Client: The target is a ricin B lectin domain-containing protein from Streptomycetaceae: MIGIALTSALLTGTGLATATPLTPPTPDGPATAAPLHKAPDGARTLGQEVRAGVVRIASLYGPTPGQCLDADANAGGNGTKVQAWKCNLSAQQAWISWESGALESSRFRGMCLDADTNGAGRNGTKVQLWQCNGSTQQQWYTFAGDLAIYNGRFYNNGNTVLDRDNNVPGDGAWAQLWDKNFQSQQWWRVDSV

My starting minibinder is: MINGKDIEIFKKMHSEKAVKKDIKKVKKVLKKLEKSDDERKEELIESLKEHLEFLKKTLKEMQ

Backbone model:
């Protein structure tokens, strides 16, 4: 009886997505040709809230272990889906927090978390990746003890917040803007990476 | 920790009407969480109590 040669199956390294090193923020933030719009003076960026340059943004919807804000690794251009996906340690779920309030994807450098202006902040306004451009729809804030995350353009006097699409209970729910309703799909834990 | 500078910025982004609504809603959520068996219950209650105190201080300074 001849044994099976098992050595060939163990040599295929497939962890390519996990190799991306996290880069500290630069003093000037992500590259942009547009005028920079700074966060309102004293508003807390997510990095300031947790005293870290890179953050993970965990959804508090559903049971643990939970989901994190995730850039769809199958895309990467303008309009890339940002979604709730089972938390892992990948670059798709690591966000570089700039002093401007921008959240730059560690997986897709130069691309920032963006509220689609075509949605105009109405319920269901998609949250996506877009080339970093210094705009207020690419600025994100929180406050002490507030489980909500606000967009710099569409905060609507505090009445519009980052929301996980509740119609998709598993992986792949879109991130969106929605009327503040104090439910767990609008509650986020920001962690240092 | 409640910072007076954070309150000033919060006031610029939020109306007094929104703050009053949020206080009412956070109180309701806290009562519901105290009775829940959510495994994150203690973390959520701690965070929302901190935020409730922030909102109350903010409203006092708006008035």
């Amino acid at each position: 009886m001849i044994g099976i040669a098992l050595t060939s199956a163990l040599l295929t390294g497939t962890g390519l997505a996990t190799a991306t090193p996290l880069t500290p923020p630069t003093p000037d933030g992500p590259a942009t040709a547009a005028p920079l719009h700074k966060a309102p003076d004293g508003a807390r960026t997510l990095g300031q809230e947790v005293r870290a340059g890179v953050v993970r943004i965990a959804s508090l919807y559903g049971p643990t272990p939970g989901q994190c804000l995730d850039a769809d690794a199958n895309a990467g251009g303008n309009g890339t889906k940002v979604q709730a996906w089972k938390c892992n340690l990948s670059a798709q779920q690591a966000w570089i927090s700039w002093e401007s309030g921008a959240l730059e994807s560690s997986r897709f450098r130069g691309m920032c978390l963006d509220a689609d202006t075509n949605g105009a902040g109405r319920n269901g306004t998609k949250v996506q990746l877009w080339q970093c451009n210094g705009s207020t729809q690419q600025q994100w804030y929180t406050f002490a003890g507030d489980l909500a995350i606000y967009n710099g353009r569409f905060y609507n006097n505090g009445n519009t917040v980052l929301d996980r699409d509740n119609n998709v209970p598993g992986d792949g729910a879109w991130a969106q803007l929605w009327d503040k309703n104090f439910q767990s799909q609008q509650w986020w834990r920001v962690d240092s990476v | 920790m409640i910072n007076g500078k954070d309150i000033e910025i919060f006031k610029k982004m939020h109306s007094e009407k929104a703050v009053k609504k949020d206080i009412k809603k956070v109180k309701k959520v806290l009562k519901k969480l105290e009775k829940s068996d959510d495994e994150r219950k203690e973390e959520l209650i701690e965070s929302l109590k901190e935020h409730l105190e922030f909102l109350k201080k903010t409203l006092k300074e708006m008035q």

What does the site look like?

Consultant: It is mostly loops. Binder helix 1 lies against target G42 to R44, Y141, F143 and Y155. Helix 2 meets target K180, F182 and W187, while helix 3 runs along target L60 to T64, A144 to L147, and R189. The structures and every effect on binding come from a prediction model, not from measurement. Each design is compared with the template, the best design so far.

Client: Does I9V+E43D improve binding?

Consultant: No, a large predicted regression. Binder I9 rests on target G42, A43 and F143, and E43 forms a salt bridge with target R189. Both mutations shorten the side chain, so reach may matter, but the variant has no reliable pose to confirm that.

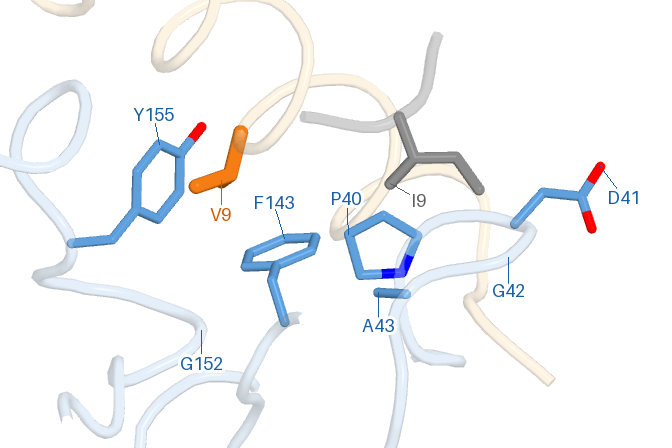
I9V laid onto the earlier pose near target G42, A43 and F143, with the old side chain gray, the new orange and target residues blue. Throughout, dashed lines are the polar contacts of just the one model drawn; some don't hold up in repeat predictions, and the text doesn't count them.

Client: Does M1D+F10W make it bind better?

Consultant: No, it is predicted to bind far worse. Binder M1 only grazes target A144, and aspartate makes no lasting contact. W10 lies on target F143 just as phenylalanine does, while binder E50 loses target A144. These small changes don't explain such a drop.

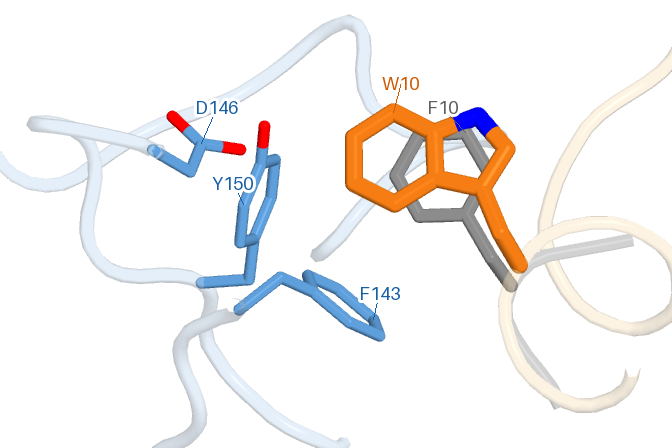
F10W beside target F143, D146 and Y150.

Client: What is your best estimate for N3T+K25M?

Consultant: It strengthens binding, by this estimate, and becomes the template. Position 3 stays clear of the target. In helix 2, M25 keeps lysine's contact with target F182, and an uncharged, greasy chain plausibly suits that ring. Binder M1 and F54 gain contacts with target R44 and A144, while V26 and E39 lose some. Neither mutation can take sole credit.

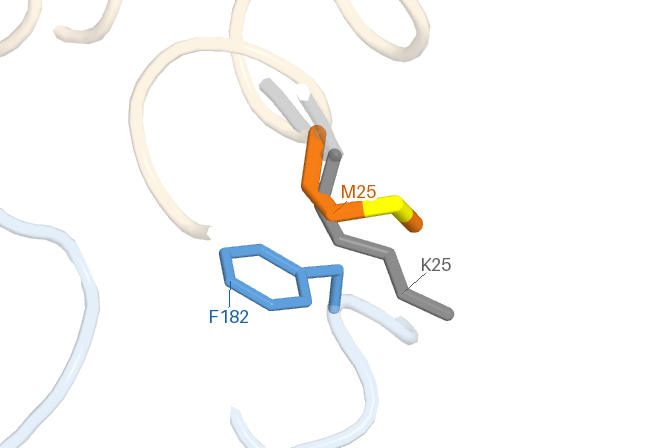
K25M against target F182.

Client: How does I9E+L48K change affinity?

Consultant: The prediction is that it lowers it. Glutamate at 9 leaves target F143 and A43 for the P40 to G42 stretch. K48 trades leucine's packing on target L147 for W187 and a hydrogen bond to the D146 backbone, and binder H51 loses its hydrogen bonds to target A144 and D146. Charges seem ill suited to these nonpolar contacts.

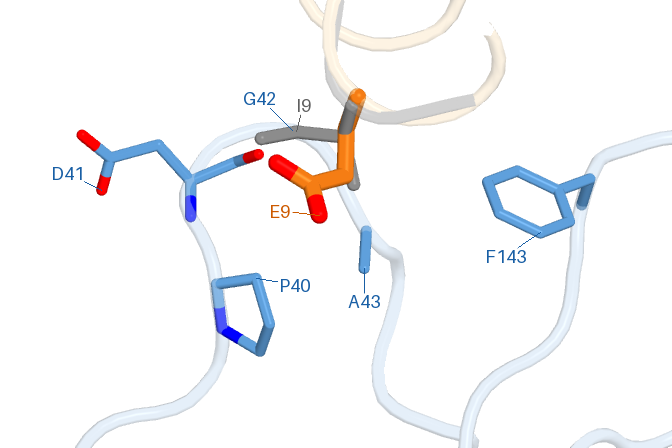
I9E near target P40 to A43 and F143.

Client: After M13G+R40L, how well does it bind?

Consultant: Far less well, by prediction. Binder M13 lies on target Y141 and Y155, and glycine has no side chain to cover those rings. In helix 3, R40 hydrogen-bonds to the backbone of target L60 and G62, whereas leucine only packs against L60. Either loss could matter.

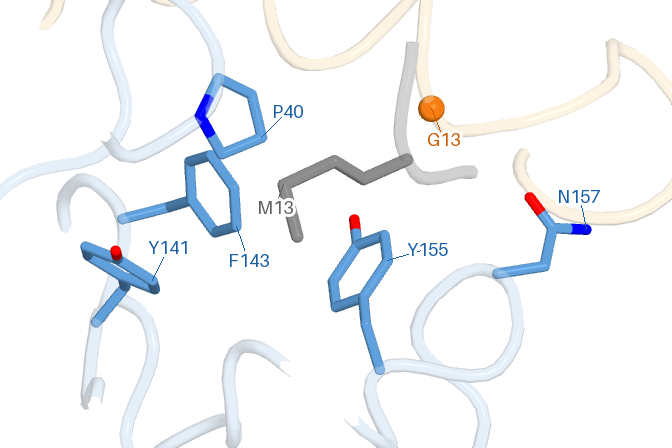
M13G near target Y141, F143 and Y155.

Client: Is it correct that H14F+R40E outperforms the template?

Consultant: No, it is predicted to underperform badly, with no dependable pose. Binder H14, in the loop after helix 1, contacts target F143, N157 and G158. Glutamate at 40 cannot donate arginine's hydrogen bonds to the target backbone, a possible cause, though F14 may contribute.

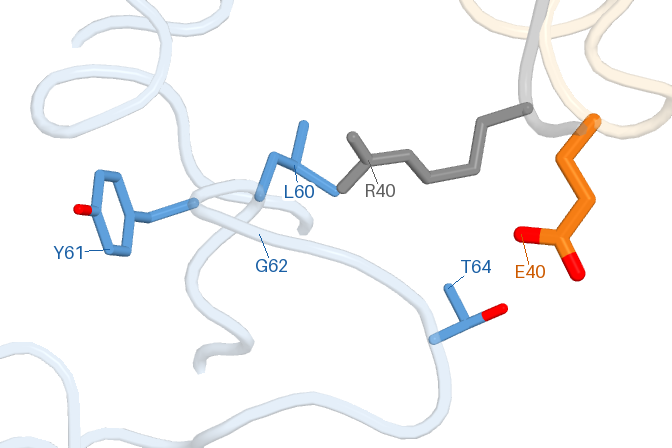
R40E laid onto the earlier pose beside target L60, G62 and T64.

Client: Is L44W+S47M an improvement?

Consultant: No, a large computed regression, and the binder cannot be placed with confidence. Its L44 brushes target L60 and L147, and S47 hydrogen-bonds to the target G145 backbone. Methionine has no hydroxyl for that bond, and two larger side chains may crowd helix 3.

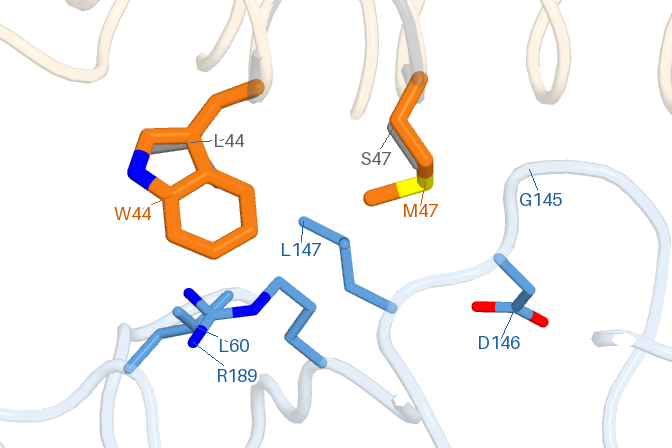
L44W+S47M laid onto the earlier pose near target L60, G145 and L147.

Client: Does E43Q+L44F bind better?

Consultant: No, it is expected to bind worse. Neutral Q43 loses the salt bridge and hardly reaches target R189. F44 packs against target L60 and W187, but binder E39 and R40 lose hydrogen bonds to target T64 and G62. The added packing apparently fails to repay the lost polar contacts.

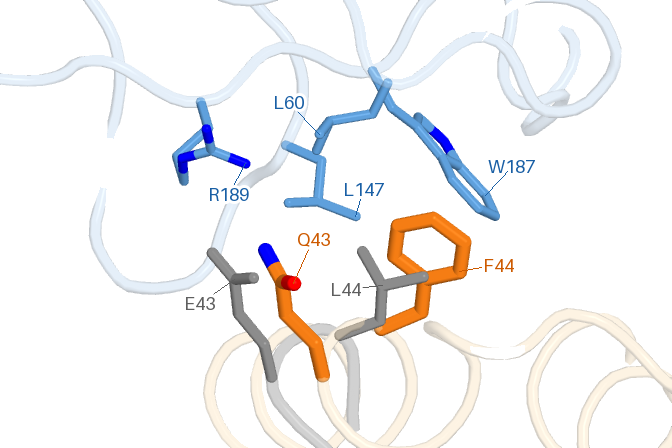
E43Q+L44F among target L60, L147, W187 and R189.

Client: Would you estimate that D22S+S47A strengthens, weakens or preserves binding?

Consultant: It weakens it greatly, by this estimate. Binder D22, in helix 2, pairs with target K180 and touches F182. Serine removes that charge, while alanine at 47 removes the hydroxyl that bonds to target G145. With no trustworthy pose, either remains a suspect.

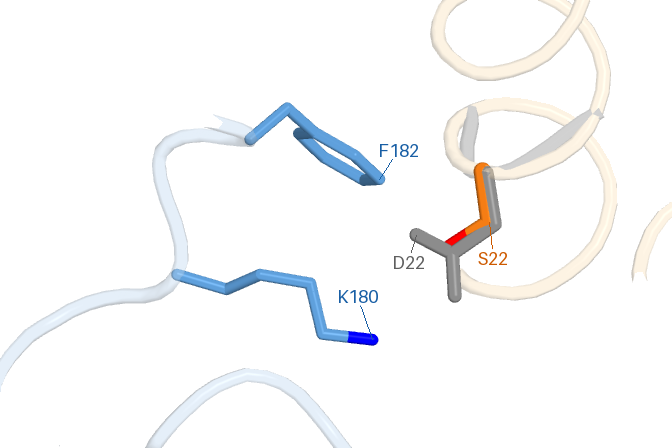
D22S laid onto the earlier pose beside target K180 and F182.

Client: What does F10A+R40N do to affinity?

Consultant: It probably lowers it, going by the prediction. A10 still touches target F143, though with less surface than phenylalanine offers. N40 only skims target L60 and loses arginine's backbone hydrogen bonds, and binder E39 lets go of target T64. Asparagine may be too short for this loop.

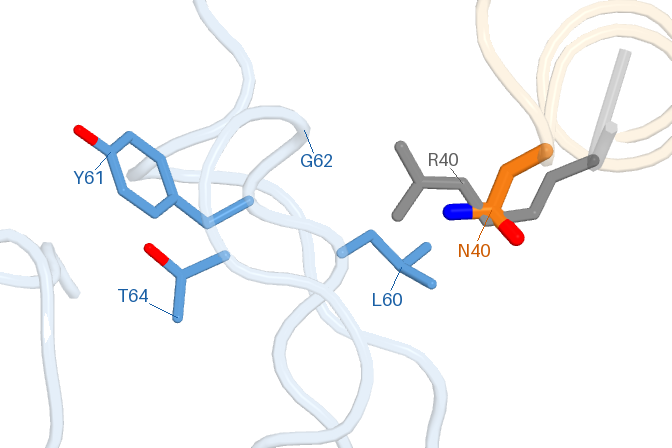
R40N near target L60, G62 and T64.

Client: How well does it bind after E50S+F54Y?

Consultant: Much less well, the model suggests, with no convincing pose. In helix 3, E50 rests on target A144 and G145, and F54 on target F143 and A144. Tyrosine's hydroxyl might fit that nonpolar spot poorly, but its effect can't be separated from serine's.

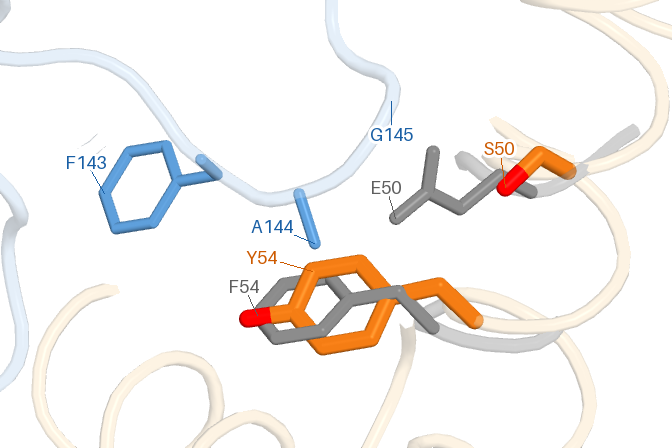
E50S+F54Y near target F143, A144 and G145.

Client: Does D6P+E50G outperform the template?

Consultant: Yes, it is predicted to, and it becomes the new template. Binder D6 forms a salt bridge with target R44; proline instead packs on target G42 and A43, and proline is often tolerated near the start of a helix. G50 keeps only a faint touch on target A144. The pose shifts, bringing binder I2 and I9 onto target Y141. That packing may explain the gain, though the mutations aren't tested separately.

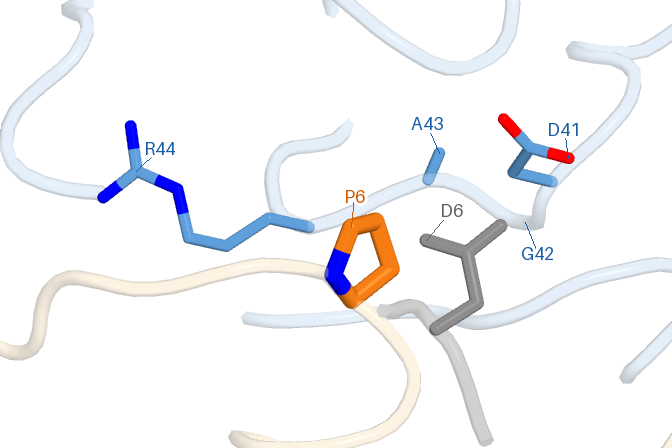
D6P beside target G42, A43 and R44.

Client: Does P6D+V29T represent an improvement?

Consultant: No, a large predicted regression without a reliable pose. It removes proline's ring from target G42 and A43, and puts a hydroxyl where binder V29 meets target W187. Earlier templates accommodate D6, so T29, or aspartate combined with G50, may be the trouble.

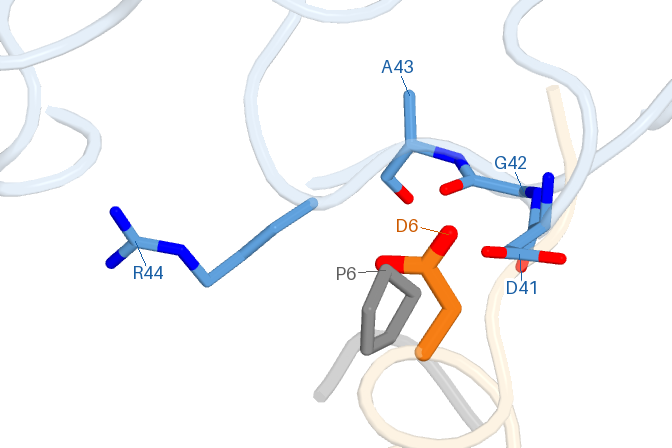
P6D laid onto the earlier pose near target G42, A43 and R44.

Client: Does M13I+E39L make it bind better?

Consultant: No, predicted binding stays about the same, so the template stands. I13 keeps methionine's contacts with target Y141, F143 and Y155 and its backbone hydrogen bond to G158, and adds Y150. L39, in the loop before helix 3, loses glutamate's hydrogen bonds to target T64. Either both mutations are tolerated or their effects cancel.

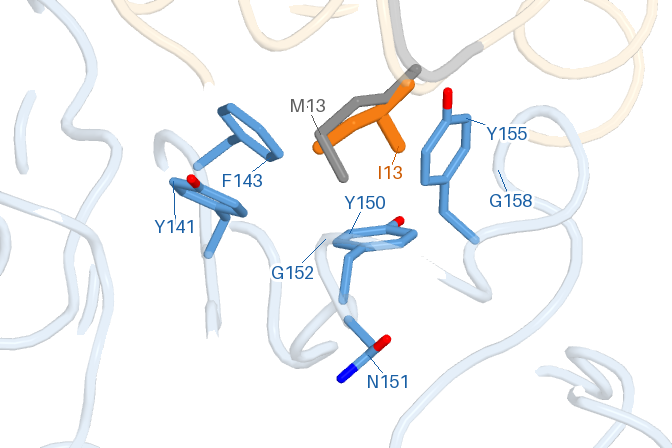
M13I among target Y141, F143, Y150 and Y155.

Client: Your best estimate for R40Y+L44I?

Consultant: It preserves binding, by this estimate, and the template is unchanged. Y40 gives up arginine's hydrogen bonds but packs on target L60, G62 and P65 and bonds to the G66 backbone. I44 settles against target L147 and W187, where leucine makes only light contacts. A large side chain able to donate a hydrogen bond may be what position 40 needs, though I44 could be compensating.

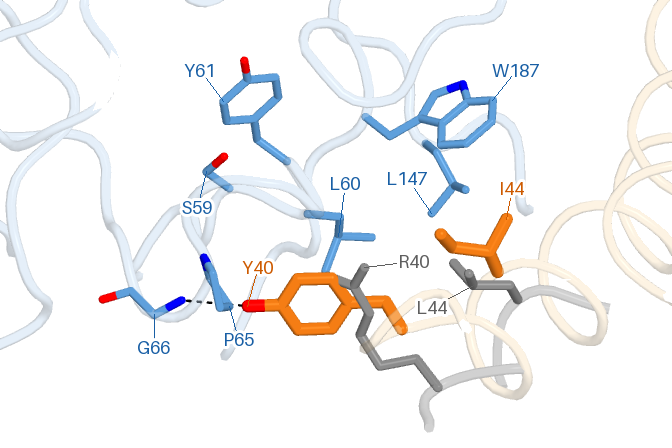
R40Y+L44I near target L60, P65, G66, L147 and W187.

Client: How does E43T+L48E change affinity?

Consultant: It lowers it sharply in the prediction, and no credible pose emerges. Threonine cannot form binder E43's salt bridge with target R189, and glutamate puts a charge where L48 meets the nonpolar target L147. Both resemble earlier losing mutations at these positions.

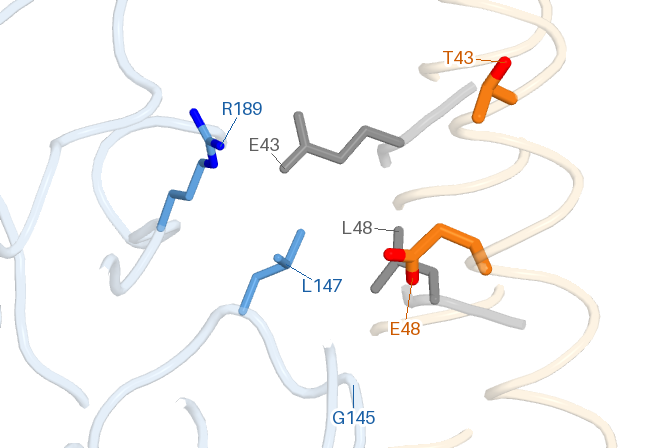
E43T+L48E laid onto the earlier pose near target G145, L147 and R189.

Client: After I2T+I9N, how well does it bind?

Consultant: Far less well, as modelled. Binder I2 packs on target Y141, and I9 on target R44, Y141 and F143. Neither polar replacement holds a steady contact, the pose shifts, and binder M13 also leaves Y141. This aromatic patch appears to need hydrophobic cover.

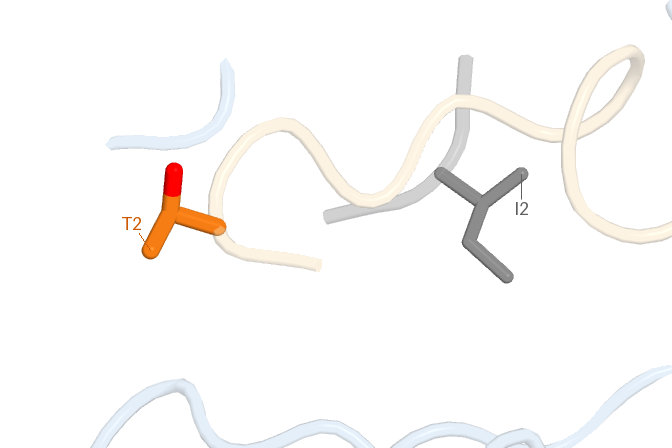
I2T with the old binder laid onto the new pose, and no target residue close enough to draw.

Client: Is it correct that I9E+R40I outperforms the template?

Consultant: No, it is predicted to underperform by a wide margin, in a different pose. E9 abandons target R44, Y141 and F143 for D41. I40 keeps target L60 but cannot make arginine's hydrogen bonds. Weakening two separate footholds may be what moves the binder.

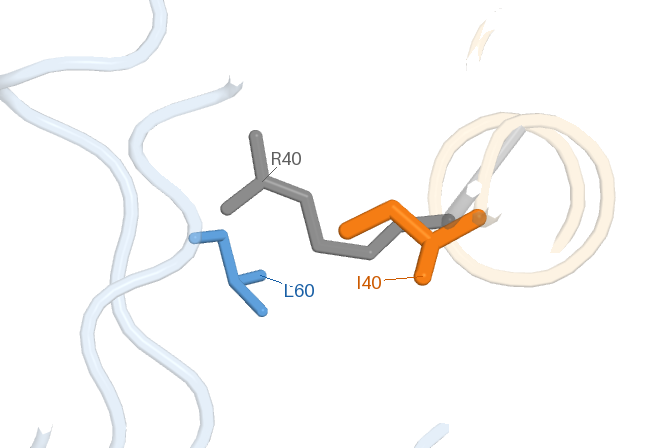
R40I near target L60, with the old binder laid onto the new pose.

Client: Which design is best overall?

Consultant: The one carrying N3T+D6P+K25M+E50G. It is predicted to bind far better than the start, with a confidently modelled interface: MITGKPIEIFKKMHSEKAVKKDIKMVKKVLKKLEKSDDERKEELIESLKGHLEFLKKTLKEMQ

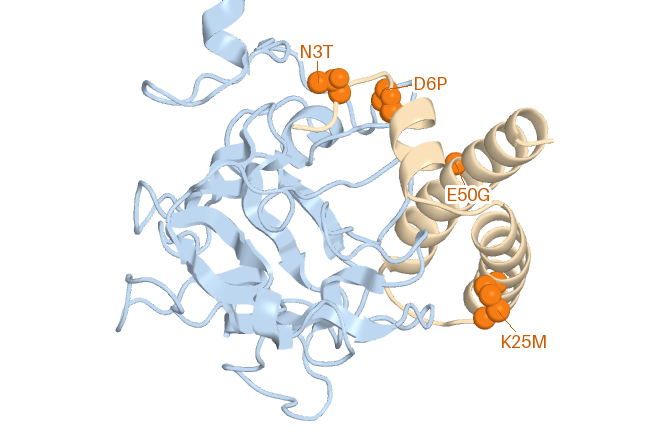
The final complex, with the target pale blue, the binder pale orange and side chains that differ from the start as orange spheres.

Client: So what does this target want from a binder?

Consultant: Mutations come in pairs, so each preference is an inference. The predictions favor hydrophobic cover for target Y141, F143 and Y155, from binder I2, I9, F10, F54 and methionine or isoleucine at 13. They also favor P6 against target G42 and A43, alongside G50, and nonpolar M25, V29 and L48 against target F182, W187 and L147.

The favored polar anchors are binder D22 for target K180, E43 for target R189, and S47 and H51 for the target G145 loop. Position 40 does best with arginine or, alongside I44, tyrosine, each bonding to the target backbone.

The predictions disfavor polar or charged residues at 9 and 48, valine at 9, glycine at 13, aromatics at 44, shortening or neutralizing E43, and removing the charge of D22 or the hydroxyl of S47.